Interviewer: The target is a bacterial plasmid stabilization protein: MSQIVWLPDALMDVERLRAFLQEKNPKAAARAGQTLRDGASALAGFPQIGRPMNDGSERRELFLPFGAGAYVLRYRINGDTVVIIRVWHSKEKREA

The starting binder is an antibody Fv: VH: QVQLQESGPGLVKPSQTLSLTCSFSGFSLATSSYIYGWIRQPSGKGLEWLAYISYDDSKSYNPSLKSRLTISKDTSKNQVSLKITSVTAADTAVYFCARMDNAAFAYWGQGTLVTVSS VL: DIQMTQSTSSLSASVGDRVTITCRASQRVNKFLAWYQQKPGKAVKLLIYYASYLQSGVPSRFSGSGSGTDYTLTISSLQQEDFATYFCQQSYNLPLTFGQGTKLEIK

Here is the predicted structure of the unmutated complex.
Amino acid sequence: MSQIVWLPDALMDVERLRAFLQEKNPKAAARAGQTLRDGASALAGFPQIGRPMNDGSERRELFLPFGAGAYVLRYRINGDTVVIIRVWHSKEKREA
Amino acid sequence: QVQLQESGPGLVKPSQTLSLTCSFSGFSLATSSYIYGWIRQPSGKGLEWLAYISYDDSKSYNPSLKSRLTISKDTSKNQVSLKITSVTAADTAVYFCARMDNAAFAYWGQGTLVTVSS
Amino acid sequence: DIQMTQSTSSLSASVGDRVTITCRASQRVNKFLAWYQQKPGKAVKLLIYYASYLQSGVPSRFSGSGSGTDYTLTISSLQQEDFATYFCQQSYNLPLTFGQGTKLEIK
Repeated sequence: MSQIVWLPDALMDVERLRAFLQEKNPKAAARAGQTLRDGASALAGFPQIGRPMNDGSERRELFLPFGAGAYVLRYRINGDTVVIIRVWHSKEKREA
Repeated sequence: QVQLQESGPGLVKPSQTLSLTCSFSGFSLATSSYIYGWIRQPSGKGLEWLAYISYDDSKSYNPSLKSRLTISKDTSKNQVSLKITSVTAADTAVYFCARMDNAAFAYWGQGTLVTVSS
Repeated sequence: DIQMTQSTSSLSASVGDRVTITCRASQRVNKFLAWYQQKPGKAVKLLIYYASYLQSGVPSRFSGSGSGTDYTLTISSLQQEDFATYFCQQSYNLPLTFGQGTKLEIK
């Protein structure tokens, strides 16, 4: 199984997404956190499961359905390590 | 519309190499970023995943058959292929190719029967 | 390897019945689970992905649920065209593995 490394921006993204939900729906915030952890665990066992980006990079995105939308884990594979670069909700404008 | 079609020899003798081809229409391997898999089903039995290949040529094989399997793709022909060496009667099955969307095989071919005759 | 077990190999039901098919994983698959329908002479059809999300074009009488290791497919009001074999499959960890199937037959 691959190792998982979260870049600092990805950790900040997780906290931003958790905090967005926490005040209004703490149970949803907890489920969102678990969804993201489960997604990262799946990347350790199946690194190629995410969709490659169509921008010439080696980056991939794993879409994790949540309610009517999804969370997006953007990552790359570096040897035996999966590097999680960013995390978004599907309704956010994603940066390159 | 996305379509997948398997092509195979129908009949293969024991100890020979089984060669299968999956042809795609309605999308291009050269411009698409999917995972393509091979799955087989012996008569009256369940489904067994054999291998996948992703658009960037990353590959994975079922460990139970790994030394006998080779998956490849030819983007100029819009095809994915599978070879199984040293076949036996246990390799008699219907062979399917499929394309993975959303972490699941969303599009399947109709399957092609391969019989290994003793 | 993660073994997927469908404890019922065959199930008889009548049109209009509510039917539940179960699938258990030997390890947590954390909703990385799909359900497929197979009919003789037809391509395998994806019904449900990520445990509970309905594939486009699949009738709303199909639903999926579960988490961790235990998953179910439910058909809320069985139709004539729903008599088929149903497979679960995990995509959480390699190798990818399928349940052995549950055949749904007319009572």

Where do they meet?

Designer: Around target Phe46, Gln48 and Ile49, extending to a helix bearing Ala42, a loop bearing Pro52, and a strand bearing Arg60 and Pro65. HC and LC mark the binder's heavy and light chains, each numbered sequentially. All structures and outcomes here are computed, not measured.

Interviewer: The first step pairs HC M100E with LC Y92L. The methionine touches target Phe46, the tyrosine target Ser41 and Ala42. Does the pair weaken or strengthen association?

Designer: It weakens predicted association greatly, and no reliable pose emerges. A charge beside target Phe46 may be costly, but either mutation could be responsible.

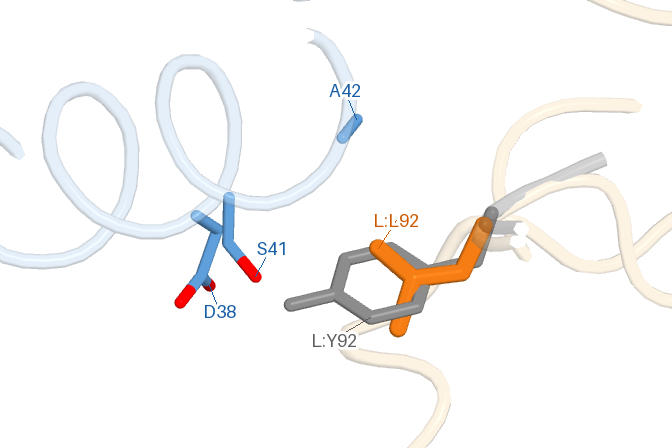
LC Y92L near target Asp38, Ser41 and Ala42, with the old side chain gray, the new orange and the target blue. Throughout, dashed lines are the polar contacts of just the one model drawn; the discussion ignores those that don't recur across predictions.

Interviewer: LC Asn93 grazes target Met1 and Gly45. Does N93Y outperform the running best?

Designer: No, they perform alike in prediction. Tyrosine rests against both, but LC Tyr53 loses its hydrogen bond to target Phe66's backbone, perhaps offsetting that.

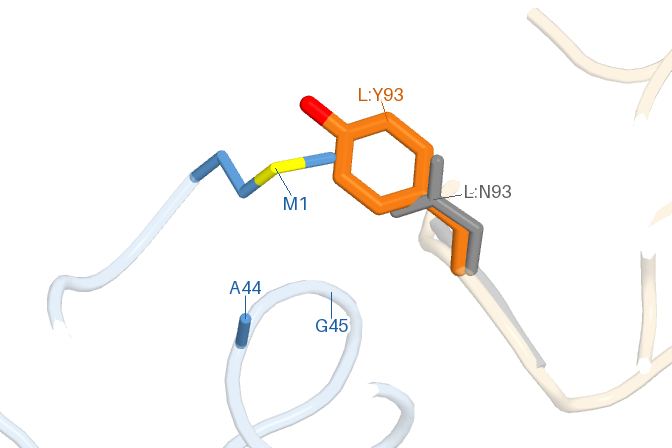
LC N93Y near target Met1, Ala44 and Gly45.

Interviewer: HC Ser54 skims target Arg60, while LC Phe32 contacts target Gly39, Ala42, Ile49 and Leu64. Do HC S54K and LC F32W hurt binding?

Designer: Yes, predicted binding suffers badly, with no dependable pose. Tryptophan may crowd a snug site, or lysine may repel the arginine.

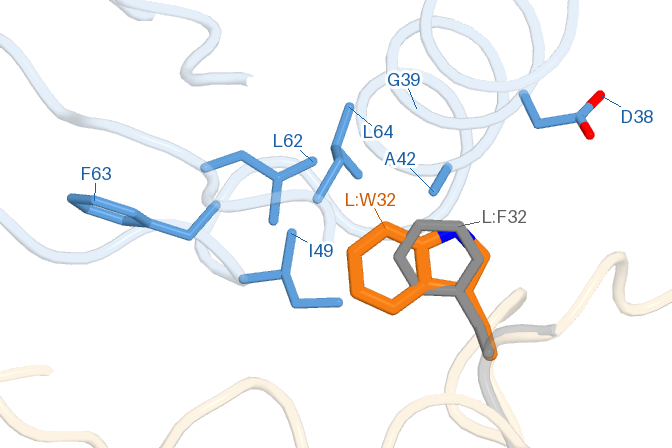
LC F32W, laid onto the earlier pose, near target Gly39, Ala42, Ile49 and Leu64.

Interviewer: LC Leu94 touches target Phe46 and shares a backbone hydrogen bond with target Gly45. How would L94H change the interaction?

Designer: It is expected to weaken it. Histidine still bonds to the glycine and meets the ring, but HC Tyr52 loses packing against target Gln48. A polar side chain probably suits this greasy spot less well.

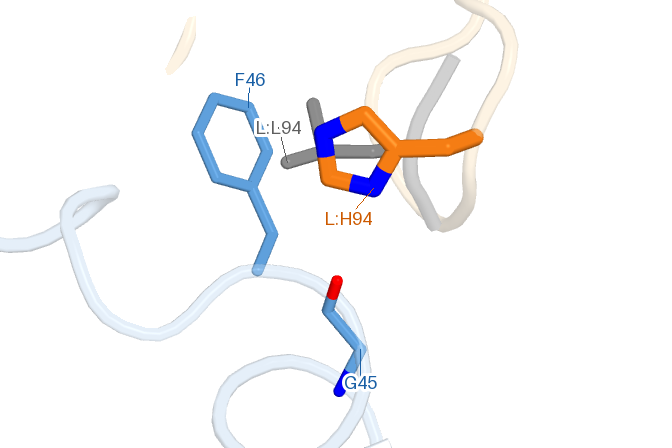
LC L94H near target Gly45 and Phe46.

Interviewer: HC Ser58 lies against target Gln48. Does S58E make it bind better?

Designer: No, modelled binding stays about the same. Glutamate keeps that contact and LC Asn93 settles against target Gly45, but the charge gains no salt bridge.

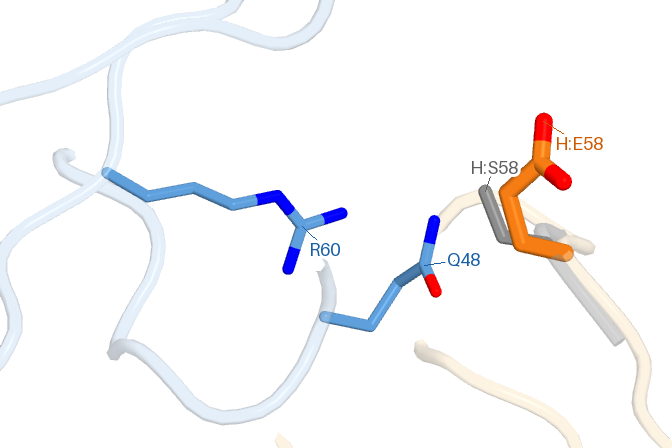
HC S58E near target Gln48 and Arg60.

Interviewer: HC Leu29 has no consistent target contact, and LC Leu96 touches target Phe46. Would HC L29I with LC L96I be worth keeping?

Designer: Yes, predicted binding improves, making this the running best. LC Ile96 still meets target Phe46, which gains LC Ser91 and loses HC Met100 as partners. Repacking there or an indirect HC loop adjustment could explain it.

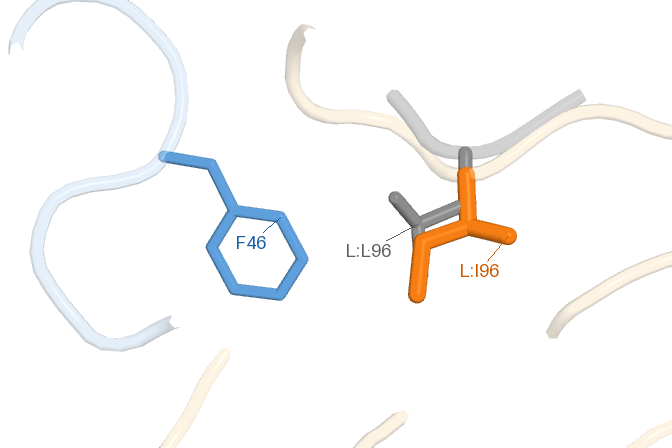
LC L96I near target Phe46.

Interviewer: HC Tyr34 contacts target Arg51, and LC Tyr50 target Pro65. Do HC Y34T and LC Y50R weaken or strengthen association?

Designer: They weaken it in the model. Threonine only brushes target Pro52, while arginine stays against Pro65. Losing either broad aromatic face may cost packing.

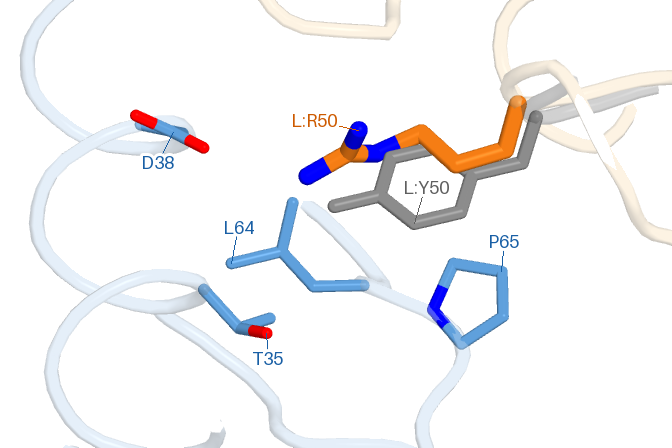
LC Y50R near target Thr35, Asp38, Leu64 and Pro65.

Interviewer: LC Asn30 touches target Asp38, and LC Leu94 target Gly45 and Phe46. Does LC N30I with L94F outperform the running best?

Designer: No, it is predicted to fall far short. Phenylalanine may be too bulky, but without a trustworthy pose the cause stays open.

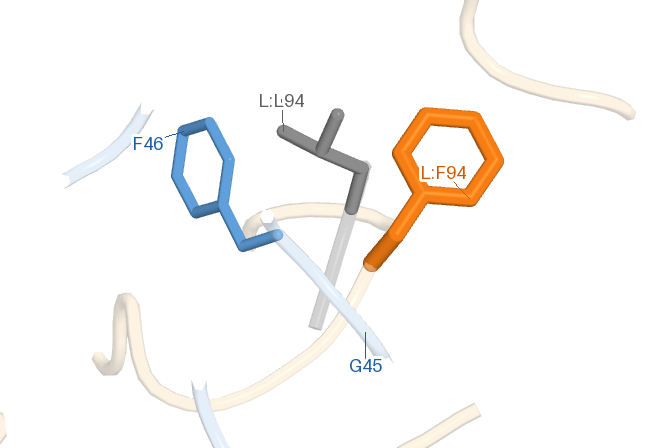
LC L94F near target Gly45 and Phe46.

Interviewer: HC Tyr55 contacts target Pro52 and Asn54, hydrogen bonding to the latter. LC Ile96 touches target Phe46. Do HC Y55S and LC I96L hurt binding?

Designer: No, they are predicted to help, and both carry forward. Serine hardly reaches target Pro52, and HC Ser33 now bonds to target Asn54. The restored leucine meets target Phe46, with HC Met100 returning in place of LC Ser91. A smaller residue may let neighbors settle closer, though neither mutation is tested alone.

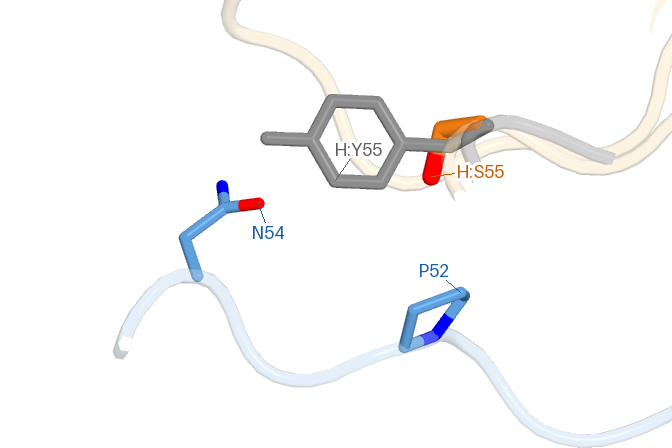
HC Y55S near target Pro52 and Asn54.

Interviewer: HC Ala103 touches target Ile49. How would A103I change the interaction?

Designer: It strengthens the computed interaction and joins the running best. Isoleucine probably fills the space against target Ile49 better. HC Asn102 now touches target Phe63 and bonds to its backbone, while HC Ser33 trades hydrogen bonds with target Pro52 and Asn54 for one with Arg51.

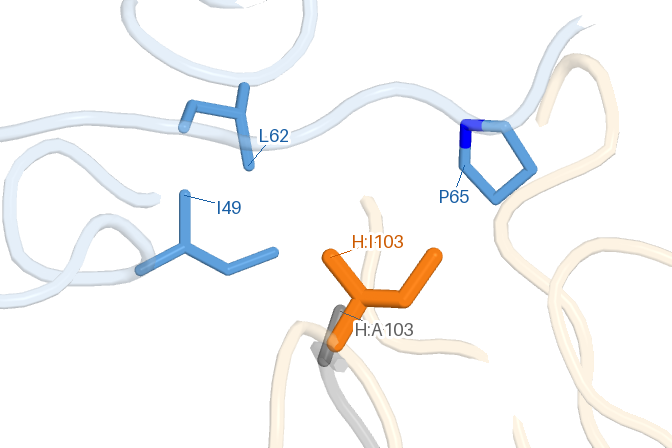
HC A103I near target Ile49, Leu62 and Pro65.

Interviewer: HC Tyr52 contacts target Phe46 and Gln48, hydrogen bonding to the glutamine. LC Tyr50 meets target Pro65. Do HC Y52L and LC Y50W improve binding?

Designer: No, predicted binding stays similar. Leucine keeps only Phe46, and HC Ser58 loses a bond to target Arg60. Tryptophan adds target Leu64 and a bond to Pro65's backbone, while LC Asn30 and Tyr92 bond to target Ser41. Gains and losses may cancel.

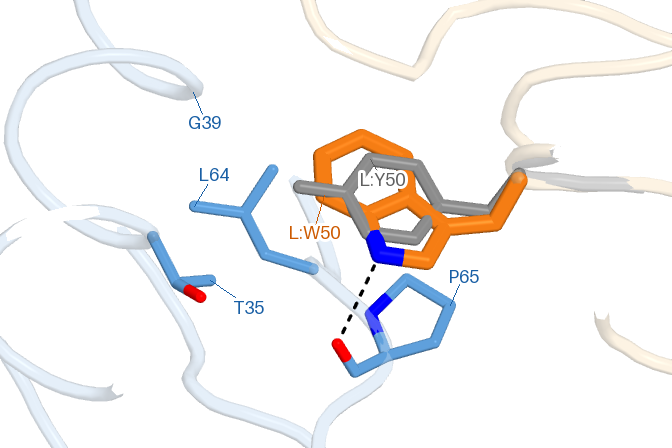
LC Y50W near target Thr35, Gly39, Leu64 and Pro65.

Interviewer: HC Ser33 bonds to target Arg51 and touches Pro52, while HC Tyr52 meets target Phe46 and Gln48. Would HC S33A with Y52F be worth keeping?

Designer: Not especially; modelled binding barely changes. Both keep their packing, and alanine's backbone still bonds to target Arg51. The lost hydroxyl bonds seem dispensable.

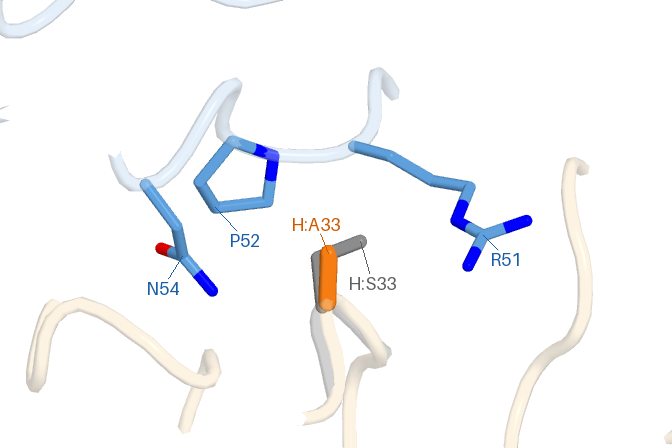
HC S33A near target Arg51, Pro52 and Asn54.

Interviewer: LC Asn93 still only skims target Met1 and Gly45. Does N93L weaken or strengthen association?

Designer: Neither, by prediction. Leucine rests on target Gly45, but as with tyrosine, extra contact here seems to offer little.

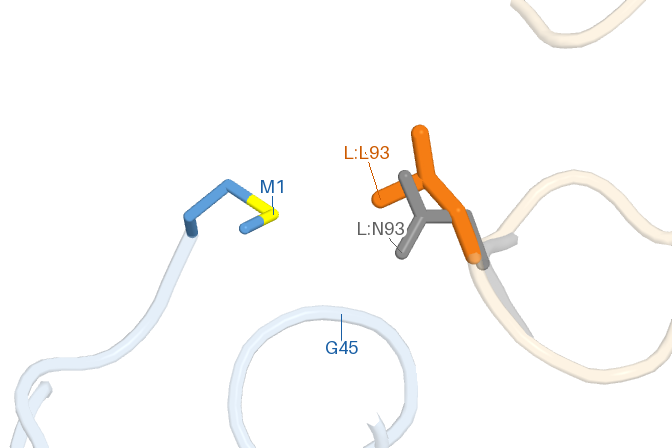
LC N93L near target Met1 and Gly45.

Interviewer: LC Tyr53 covers target Pro65 and Phe66 and bonds to the backbone of Phe66 and Gly67. LC Leu96 meets target Phe46. Does LC Y53N with L96M outperform the running best?

Designer: No, they are predicted to perform alike. Asparagine retains only Pro65, and methionine keeps Phe46. The contacts don't explain why those losses are tolerated.

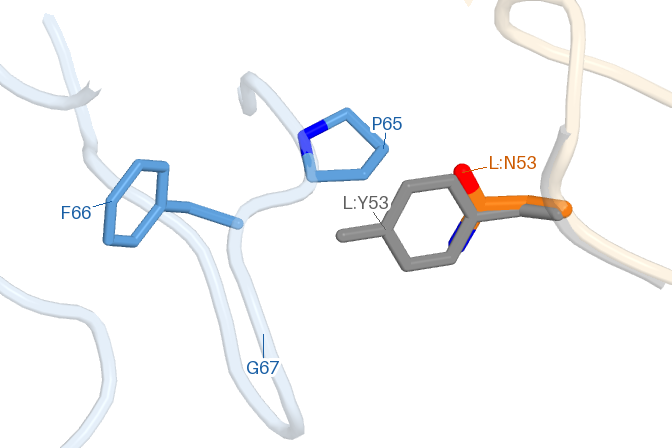
LC Y53N near target Pro65, Phe66 and Gly67.

Interviewer: Return to HC Ser33, on target Arg51 and Pro52, and HC Tyr52, on target Phe46 and Gln48. Do S33E and Y52I hurt binding?

Designer: No, computed binding is essentially unchanged. Glutamate shifts to target Asn54, and isoleucine keeps Phe46. Contacts with target Arg60 and Phe63 are lost elsewhere, but HC Ser60 bonds to target Gln48, perhaps compensating in part.

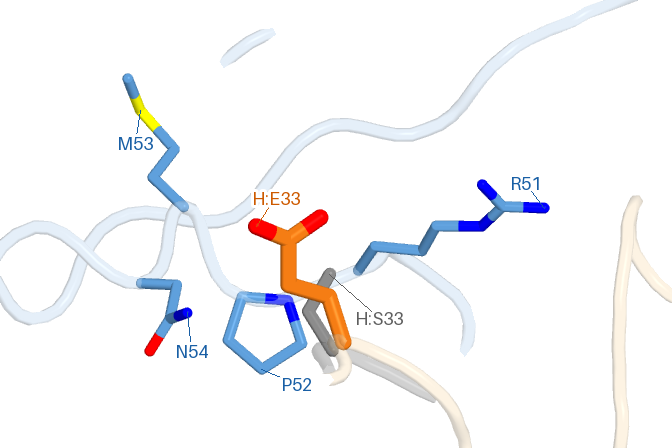
HC S33E near target Arg51, Pro52, Met53 and Asn54.

Interviewer: How would HC Y52R alone, replacing that tyrosine against target Phe46 and Gln48, change the interaction?

Designer: It is expected to weaken it. Arginine touches both, HC Ser55 gains a bond to target Asn54, and HC Ser58 loses its bond to target Arg60. Variants carrying leucine, phenylalanine or isoleucine here tolerate that same loss, so charge beside Phe46 is the likelier problem.

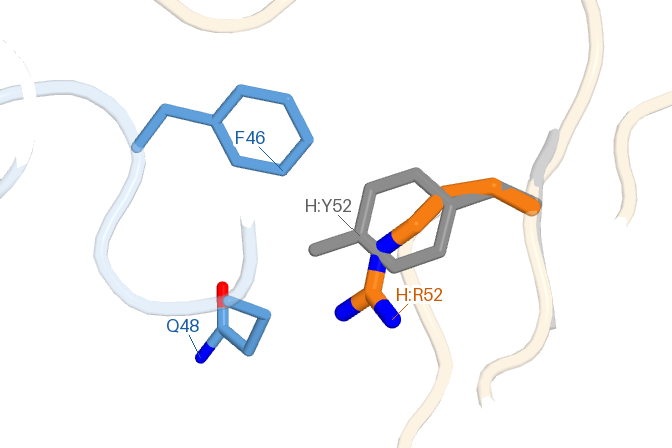
HC Y52R near target Phe46 and Gln48.

Interviewer: Which design is best overall?

Designer: The one carrying HC L29I, Y55S and A103I, predicted to bind far better than the start: VH: QVQLQESGPGLVKPSQTLSLTCSFSGFSIATSSYIYGWIRQPSGKGLEWLAYISSDDSKSYNPSLKSRLTISKDTSKNQVSLKITSVTAADTAVYFCARMDNIAFAYWGQGTLVTVSS VL: DIQMTQSTSSLSASVGDRVTITCRASQRVNKFLAWYQQKPGKAVKLLIYYASYLQSGVPSRFSGSGSGTDYTLTISSLQQEDFATYFCQQSYNLPLTFGQGTKLEIK

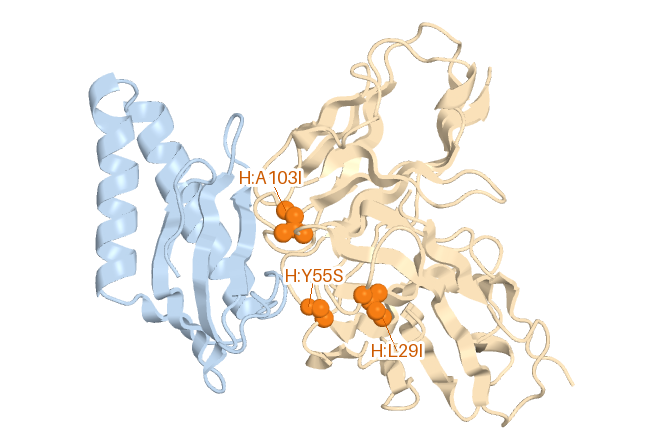
The final complex, with the target pale blue, the binder pale orange and side chains differing from the start as orange spheres.

Interviewer: What does this target want from a binder?

Designer: The predictions favor uncharged, largely hydrophobic cover for target Phe46, from HC Tyr52 and Met100 and LC Leu94 and Leu96. For target Ile49 they favor LC Phe32 and HC Ile103, the only gain traced to a single mutation. They also lean toward a small residue at HC 55, isoleucine at HC 29, and aromatics at HC 34 and LC 50, though that evidence comes from pairs.

Extra contact at LC 93 adds little, and several hydrogen bonds appear expendable. The predictions argue against charge or histidine beside target Phe46 and, less certainly, against enlarging LC Phe32 or Leu94.